# Substitutions in a minibinder against Persephonella LptA

A phenylalanine flanked by aliphatic side chains, with lysines and an arginine close by, marks the site on the β-strands of the target. That target is LptA, the lipopolysaccharide transport periplasmic protein from Persephonella, and the binder is a 67-residue design with two helices. All structures here are modeled, so every outcome and every effect on binding is a prediction, not a measurement.

Target sequence: MVRLILIFFMLFSFAYPQEEKKEEPILIEADELVYNKNENTAVYKGNVTVKKGNLTINAEKMIIYLSEEGDISRIYAEGDVRFKKGNRSGSSKKAEYIKDKDIIVLIDKAKLIQEKNIIEGDEIIYHLDTEVAEVKGKDNKVRTVIFPDKIKEKEK

Starting binder: SEEEERRLAIIAAIGAAVFLLAMAAMFFAGDDGEGAEEAREELRRAQEEVREEFRELKKEEEEEEEQ

Structure prediction before any mutation:
């Protein structure tokens, strides 16, 4: 029994390569980068694109807020923010990351598409630590489009 | 200085990466917890890198003011 298990683990190792976790390069493009020393912010302006592997963000402007200790306390993006990971995507007019609350906020015409399922609202708040998403509608209703095979797969 | 500008560019690049990683974590919602945990660990490492680069930036600024 034990000897069979050892052979299985060695064969398992050959079945998928034990690669080091790849550090994919991050490509960042913008028309301008400005650092505001008095506000301790870095600002990407104009046609902002951030890419790492299959992850992409596009925006017109991105502001990175630094604390006095050098932590990134907040990130703000605006100008038709779009983001994509493979077949998953989302958009909003503005977006934020807030470190102290451990959240991502998609603001104004917020939309998430995961495969074929769509969630829309005026605002989407995602809590990174609890993995809970809140979708809010103030002037517009929350809208959900769900395809049956995704529901069937989830029930498993 | 050119070195200060380089460090500011690195800090800004890591900041953009933090945003990208946080967005990626959102897409792992509803999958399993491993992808989200990996994204959170990468966020933690990115914050440590920014803190280190920021410390070096401040050191270089102080040295230039003394000259």
């Amino acid at each position: 029994m034990v000897r069979l298990i050892l052979i299985f683990f060695m064969l398992f190792s050959f079945a998928y390569p034990q690669e080091e976790k790849k550090e994919e390069p991050i490509l960042i493009e913008a028309d301008e980068l400005v650092y505001n020393k008095n506000e301790n912010t870095a600002v990407y302006k104009g046609n902002v694109t951030v890419k790492k592997g299959n992850l992409t963000i596009n925006a017109e402007k991105m502001i990175i807020y630094l604390s006095e200790e050098g932590d990134i306390s907040r990130i703000y993006a605006e100008g038709d923010v779009r983001f994509k990971k493979g077949n998953r995507s989302g958009s909003s007019k503005k977006a934020e990351y807030i470190k102290d609350k451990d959240i991502i906020v998609l603001i104004d015409k917020a939309k998430l598409i995961q495969e074929k399922n769509i969630i829309e609202g005026d605002e989407i708040i995602y809590h990174l630590d609890t993995e809970v998403a809140e979708v809010k509608g103030k002037d517009n209703k929350v809208r959900t489009v769900i395809f049956p095979d995704k529901i069937k797969e989830k029930e498993k | 200085s050119e070195e200060e500008e380089r460090r500011l560019a690195i800090i800004a690049a890591i900041g953009a990466a933090v945003f990208l990683l946080a967005m990626a974590a959102m897409f792992f919602a509803g999958d399993d917890g491993e992808g989200a945990e990996e994204a959170r660990e990468e966020l933690r490492r990115a914050q440590e890198e920014v803190r280190e680069e920021f410390r070096e930036l401040k050191k270089e600024e102080e040295e230039e003011e003394e000259q």

The phenylalanine is target Phe83, which meets Met23, Met26 and Phe27 near the end of the binder's first helix. This largely hydrophobic helix lies against the target's strands, while the second helix makes a mixture of polar and nonpolar contacts. The starting design is the first incumbent, and each variant is built on the incumbent of the moment.

Variant 1. With p.Leu21Asn, the design ranks about the same, and the incumbent stays. Binder Leu21, in the first helix, only grazes target Lys52, and asparagine finds no lasting partner. A few contacts drop out elsewhere, including the salt bridge from binder Glu61 to target Lys37. Position 21 appears to contribute little directly.

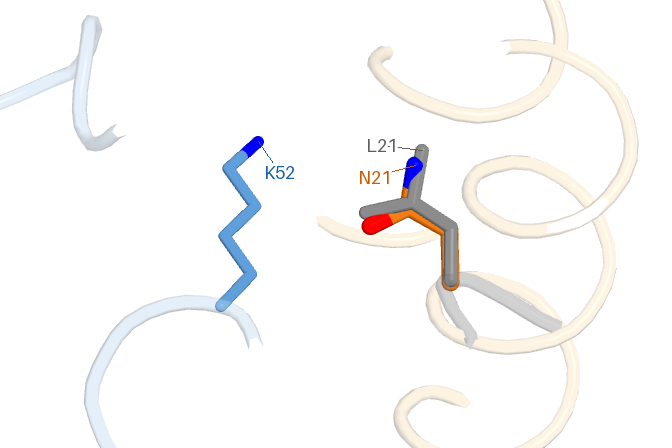
The p.Leu21Asn site, with the old side chain in gray, the new one in orange and target Lys52 in blue. In every panel, a dashed line is a polar contact in that particular model; a bond that most other predictions lack is treated as absent in the text.

Variant 2. The substitution p.Arg45Lys leaves the ranking essentially unchanged and is not kept. Neither side chain at this second-helix position holds a contact with the target. Exchanging one long, positive residue for another presumably gives the interface little to respond to.

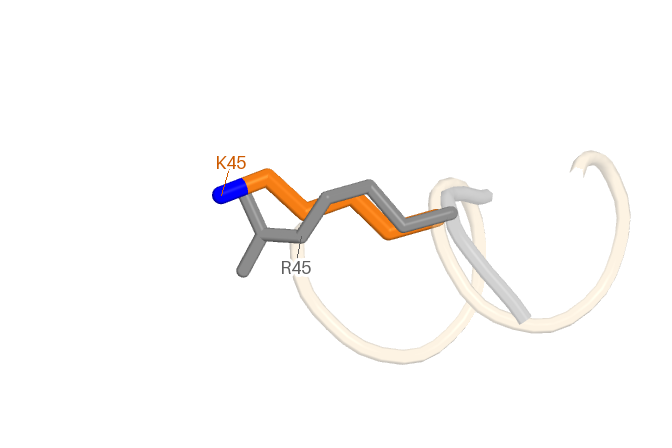
The p.Arg45Lys site, with no target residue near enough to be drawn.

Variant 3. The pair p.Met23Ile + p.Arg44Tyr ranks better and becomes the incumbent. Binder Ile23 touches target Ile57, Phe83 and Ile104, as methionine does, but with a branched, less flexible side chain. On the second helix, binder Tyr44 forms a hydrogen bond to target Asp102, where arginine has no regular partner. Binder Phe27 also gains contact with target Leu55 and Lys84, while some other first-helix contacts lapse. Either firmer packing or the new hydrogen bond could account for the gain, and the pair does not separate them.

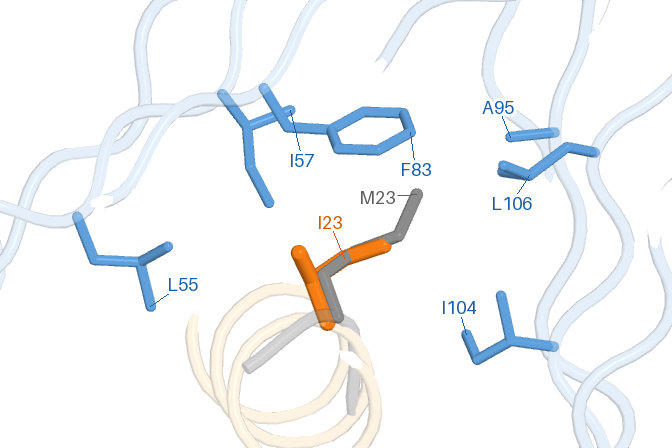
A view of p.Met23Ile among target Leu55, Ile57, Phe83, Ala95, Ile104 and Leu106.

Variant 4. Introducing p.Val50His makes the design rank far worse, so valine stays. Binder Val50, in the second helix, rests against Ile72 in a target loop. With histidine there is no reliable model of the complex, and so no new contacts to read. A larger, polar ring probably fits poorly where a small aliphatic group meets isoleucine.

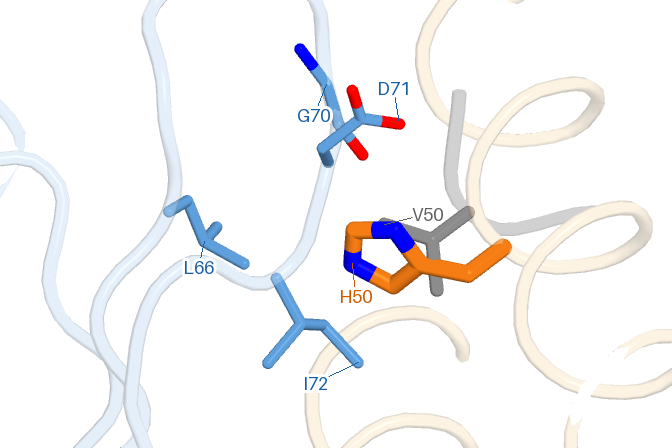
The p.Val50His site beside target Leu66, Gly70, Asp71 and Ile72.

Variant 5. The design carrying p.Phe54His ranks level with the incumbent and is set aside. Farther along the second helix, binder Phe54 lies across target Leu66 and the loop residues Glu68, Glu69 and Gly70. Histidine retains only Gly70, which suggests that the breadth of this packing matters little.

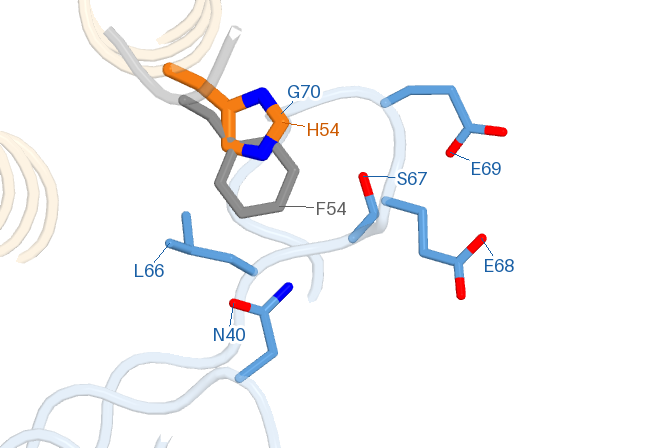
A view of p.Phe54His with target Asn40 and the stretch from Leu66 to Gly70.

Variant 6. At the same position, p.Phe54Met makes no clear difference to the ranking, and the incumbent stands. Methionine keeps target Leu66 and Gly70 but gives up the glutamates. A flexible, nonaromatic side chain seems to serve about as well as the phenyl ring.

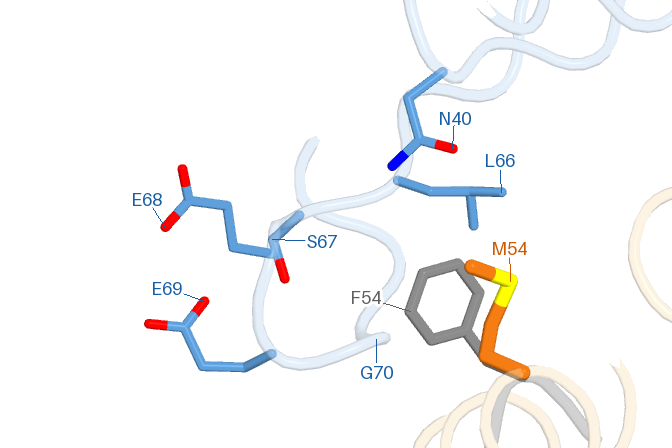
The p.Phe54Met site, with target Asn40, Leu66, Glu68, Glu69 and Gly70 among the residues drawn.

Variant 7. With p.Phe54Tyr, the design ranks better, and the substitution is carried forward. Tyrosine still lies against target Leu66, Glu69 and Gly70, and adds a hydrogen bond to target Asn40. Phenylalanine, histidine and methionine all lack that bond, making the hydroxyl at the ring's tip a plausible source of the gain.

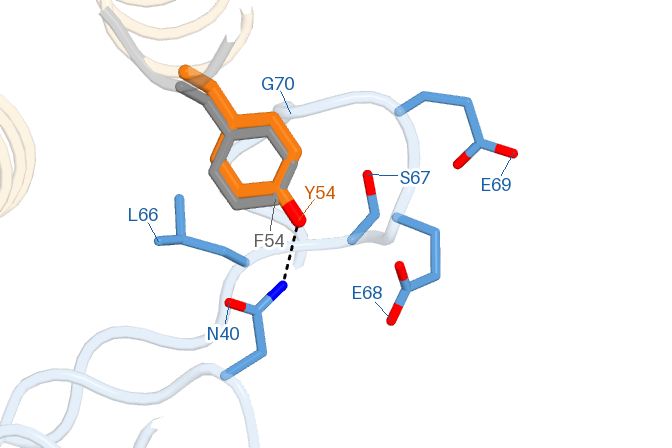
A view of p.Phe54Tyr with target Asn40 and residues Leu66 through Gly70.

Variant 8. The substitution p.Ala17Leu ranks better and joins the incumbent. In the first helix, binder Ala17 scarcely reaches target Ile26, whereas leucine settles against both Ile26 and Lys52. Binder Leu20 loses its contact with target Lys51. The longer side chain probably covers nonpolar surface that a methyl group leaves open.

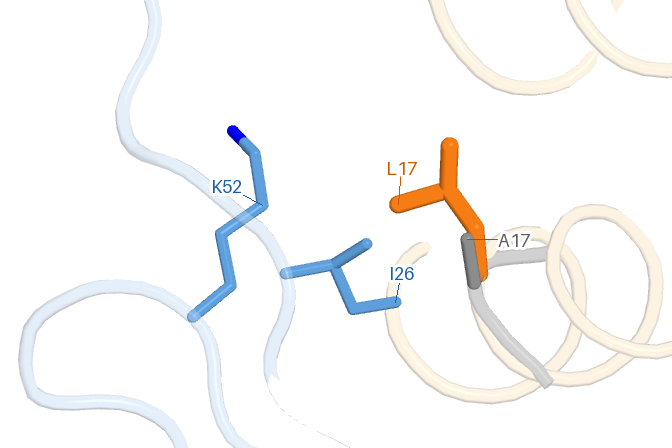
The p.Ala17Leu site next to target Ile26 and Lys52.

Variant 9. Together, p.Ile23Arg + p.Phe28Ile rank far worse, and both are dropped. In the incumbent, binder Ile23 sits among target Ile57, Phe83 and Ile104, while binder Phe28 leans on target Lys85. The variant cannot be placed on the target with confidence. Putting arginine's charge in a hydrophobic cluster is a likely cost, although neither substitution is tested alone.

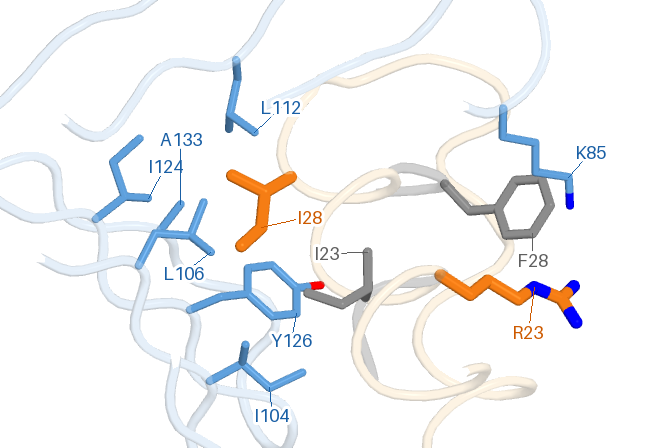
A view of p.Ile23Arg + p.Phe28Ile with target Lys85, Ile104, Leu106, Leu112, Ile124, Tyr126 and Ala133.

Variant 10. The combination p.Asp31Tyr + p.Gln47Tyr ranks worse and is not retained. In the binder's loop, Tyr31 rests on target Arg88 but cannot reproduce aspartate's salt bridge to it. In the second helix, Gln47 touches target Ile72 and Lys99 and hydrogen-bonds to the Ile72 backbone; tyrosine keeps Lys99 but leaves Ile72 to bond with target Tyr97. Binder Phe19 also loses some packing. The original polar pairings may be worth more than their replacements, even with a salt bridge gained between binder Arg40 and target Asp102, but the loss cannot be assigned to either substitution.

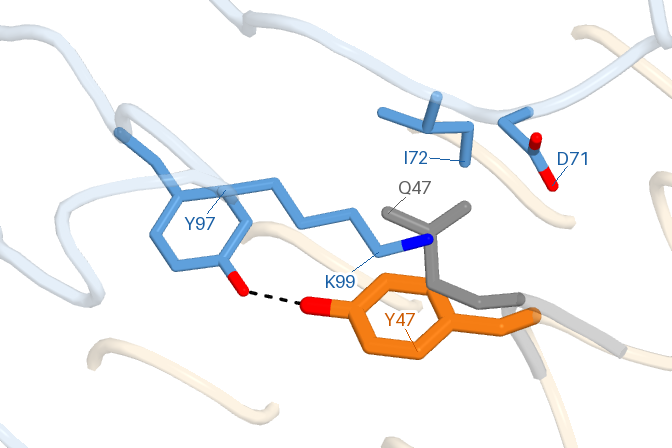
The p.Gln47Tyr site with target Asp71, Ile72, Tyr97 and Lys99.

Variant 11. With p.Phe19Trp + p.Ala29Lys, the design ranks far worse, leaving the incumbent in place. Binder Phe19 occupies a broad, mostly hydrophobic patch that includes target Ile57, Met62, Ile75, Ala77 and Ile104. Tryptophan stays there but loses Ala77 and Ile104, while binder Lys29 in the loop touches target Tyr126 as alanine does. Binder Met26 parts from target Leu106, and binder Arg40 loses its salt bridge to target Glu131. The larger ring may seat poorly, the added charge may disturb its surroundings, or both.

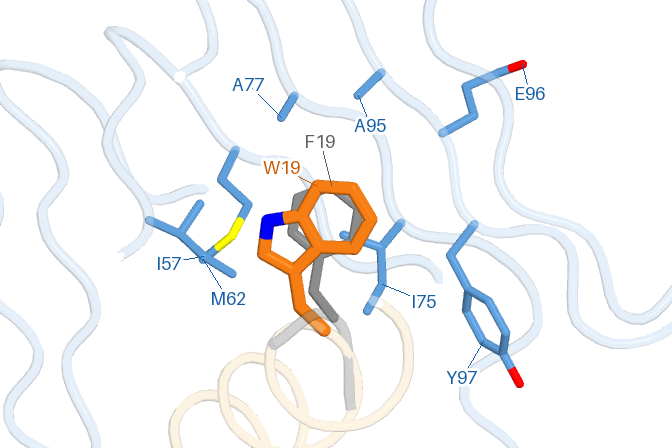
A view of p.Phe19Trp among target Ile57, Met62, Ile75, Ala77, Ala95, Glu96 and Tyr97.

Variant 12. On its own, p.Glu42Ile ranks far worse and is discarded. Binder Glu42, in the second helix, forms a salt bridge with target Lys52, whereas isoleucine makes no persistent contact. Binder Leu43 also loses target Tyr97. The size of the drop suggests that the charge pair helps position this helix, a job that a nonpolar side chain cannot take over.

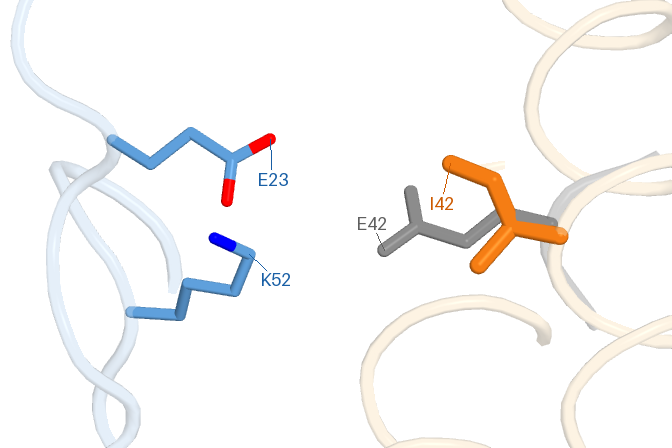
The p.Glu42Ile site with target Glu23 and Lys52.

Variant 13. The pair p.Leu17Ile + p.Phe28Pro ranks on a par with the incumbent, which stays. Binder Ile17 keeps target Ile26 but not Lys52, hinting that coverage of Ile26 is the useful feature it shares with leucine. Binder Pro28 trades packing against target Lys85 for a backbone hydrogen bond to target Arg88. Proline usually disrupts helices and may be tolerated because the first helix ends here. Opposing effects of the two substitutions could also cancel.

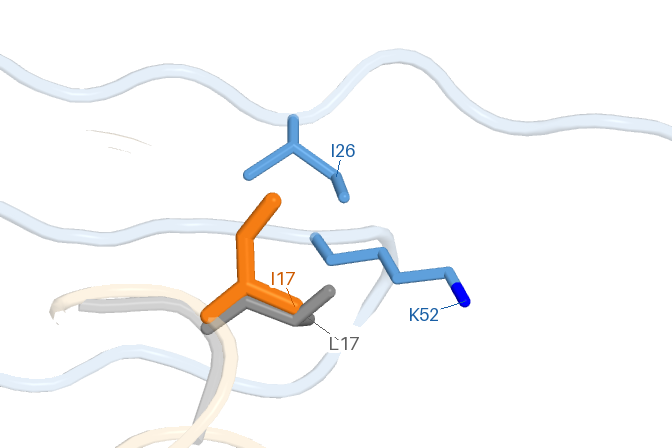
A view of p.Leu17Ile beside target Ile26 and Lys52.

Variant 14. The design with p.Gly15Tyr ranks far worse, and glycine is retained. Binder Gly15, in the first helix, lies just within reach of target Ile64, Ile72 and Ile75. Tyrosine yields no trustworthy arrangement of the complex. Glycine's faint contacts probably reflect a close approach of the helix, with too little room for an aromatic ring.

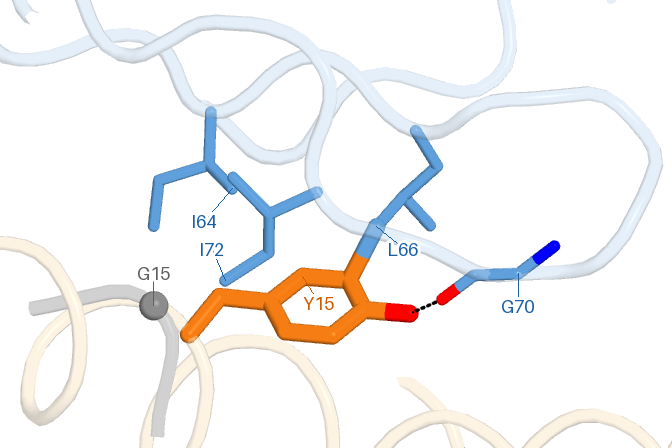
The p.Gly15Tyr site with target Ile64, Leu66, Gly70 and Ile72.

Variant 15. Making p.Val18Ile gives a design that ranks better and takes over as incumbent. Both side chains at this first-helix position contact target Ile72, Ile75 and Tyr97. Elsewhere, binder Leu20 regains target Lys51, and binder Ala12 loses its backbone hydrogen bond to target Tyr44. The contacts alone do not explain the gain, though the extra carbon may fill the same hydrophobic space more fully.

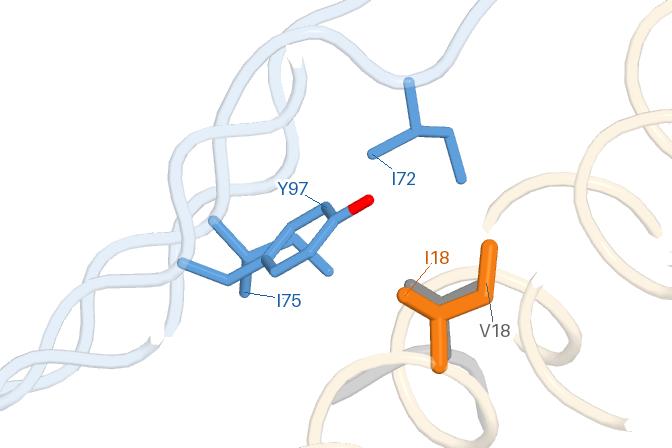
A view of p.Val18Ile against target Ile72, Ile75 and Tyr97.

Variant 16. Combined, p.Ala12Met + p.Ala36Tyr rank far worse, and neither is kept. Binder Ala12 fits against target Leu33 and Tyr44, while methionine reaches target Tyr35 and Ala42 instead. The neighboring backbone hydrogen bond from binder Ala13 to target Tyr44 disappears. In the second helix, Ala36 only brushes target Tyr126; tyrosine contacts target Tyr126 and Glu131 and hydrogen-bonds to the Leu128 backbone. Despite these new contacts, bulk at either position may shift the binder out of its seat.

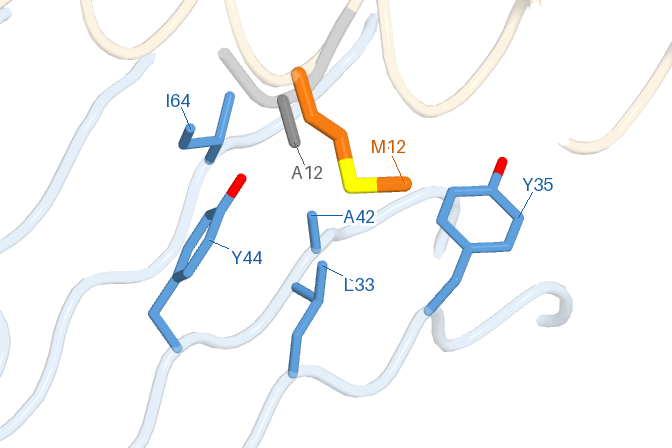
The p.Ala12Met site among target Leu33, Tyr35, Ala42, Tyr44 and Ile64.

Variant 17. With p.Phe27Met + p.Glu37Arg, the design ranks better, and both substitutions are adopted. Binder Met27 keeps target Phe83, Lys84, Lys85 and Arg88, loses Ser89, and makes a backbone hydrogen bond to Arg88. Binder Phe28 now touches that arginine too. In the second helix, Glu37 grazes target Glu131, whereas Arg37 has no fixed partner. Methionine's flexibility may let the helix end settle, and the charge reversal may relieve repulsion between glutamates, but their shares are unknown.

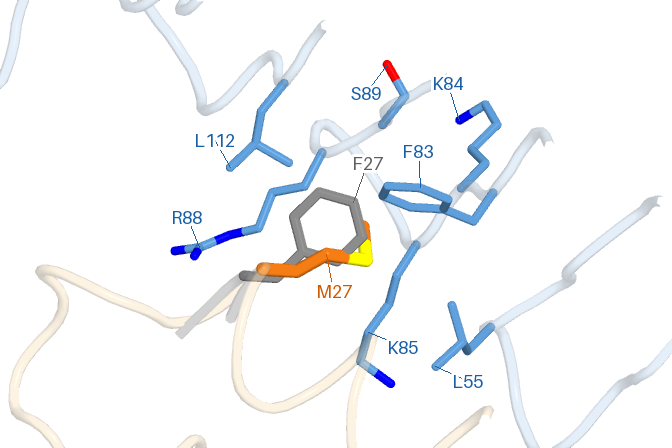
A view of p.Phe27Met with target Leu55, Phe83, Lys84, Lys85, Arg88, Ser89 and Leu112.

Variant 18. After p.Ala24Glu the ranking is much the same, so the incumbent holds. Binder Ala24, in the first helix, hardly meets target Leu55; glutamate lies against it and forms a salt bridge with target Lys85. The added contacts bring no evident benefit, perhaps because the cost of stripping water from the charges offsets their attraction.

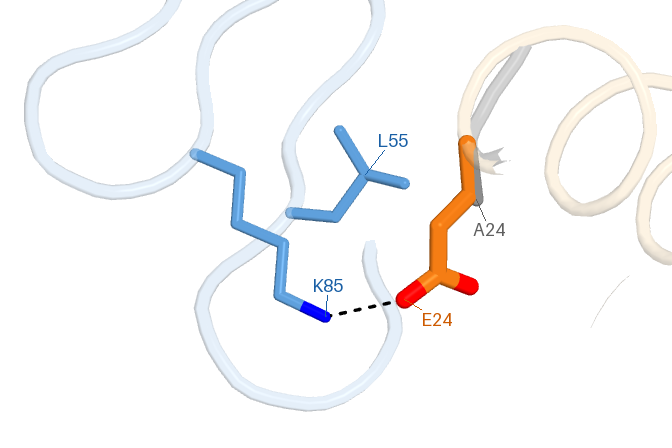
The p.Ala24Glu site beside target Leu55 and Lys85.

The best design overall is variant 17, which ranks far better than the start and has a confidently predicted interface. It carries p.Ala17Leu + p.Val18Ile + p.Met23Ile + p.Phe27Met + p.Glu37Arg + p.Arg44Tyr + p.Phe54Tyr.

Final binder: SEEEERRLAIIAAIGALIFLLAIAAMMFAGDDGEGAREAREELYRAQEEVREEYRELKKEEEEEEEQ

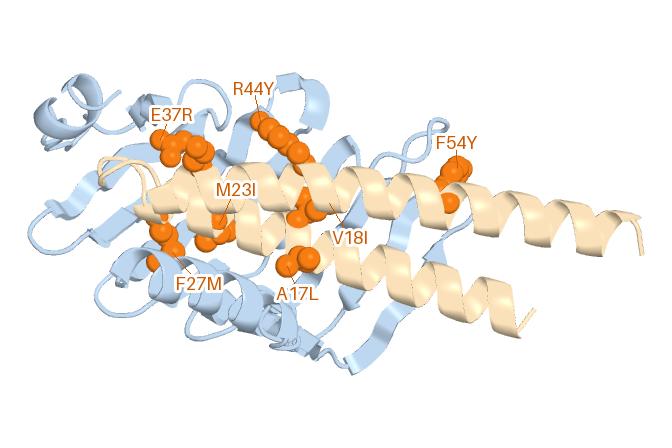
The whole final complex, with the target in pale blue, the binder in pale orange and side chains that differ from the start as orange spheres.

Against this target, the predictions favor a closely fitted hydrophobic first helix. Binder Phe19, Leu20, Ile23 and Met26 form its core, covering the surface around target Ile57, Phe83 and Ile104. Modest aliphatic growth is favored at binder positions 17 and 18, as leucine and isoleucine, while Gly15 and probably Ala12 are best left small. Binder Ile23 with Tyr44, and Met27 with Arg37, are supported only as pairs.

Around that core, the models favor a compact nonpolar residue at binder position 50 and an acid at 42 facing target Lys52. With less certainty, they favor keeping binder Asp31 by target Arg88 and binder Gln47 by the target's Ile72 backbone. Binder position 54 is tolerant and does best with tyrosine, although its hydrogen bond to target Asn40 is absent from the final model.

The clearest things to avoid in the binder are a large ring at position 15, a polar ring at 50 and loss of the acid at 42. A charge at 23, tryptophan at 19 and added bulk at 12 or 36 are suspect, though each appears only in a paired substitution. Overall, the predictions favor side chains matched to the available space and polarity over those that simply add contacts.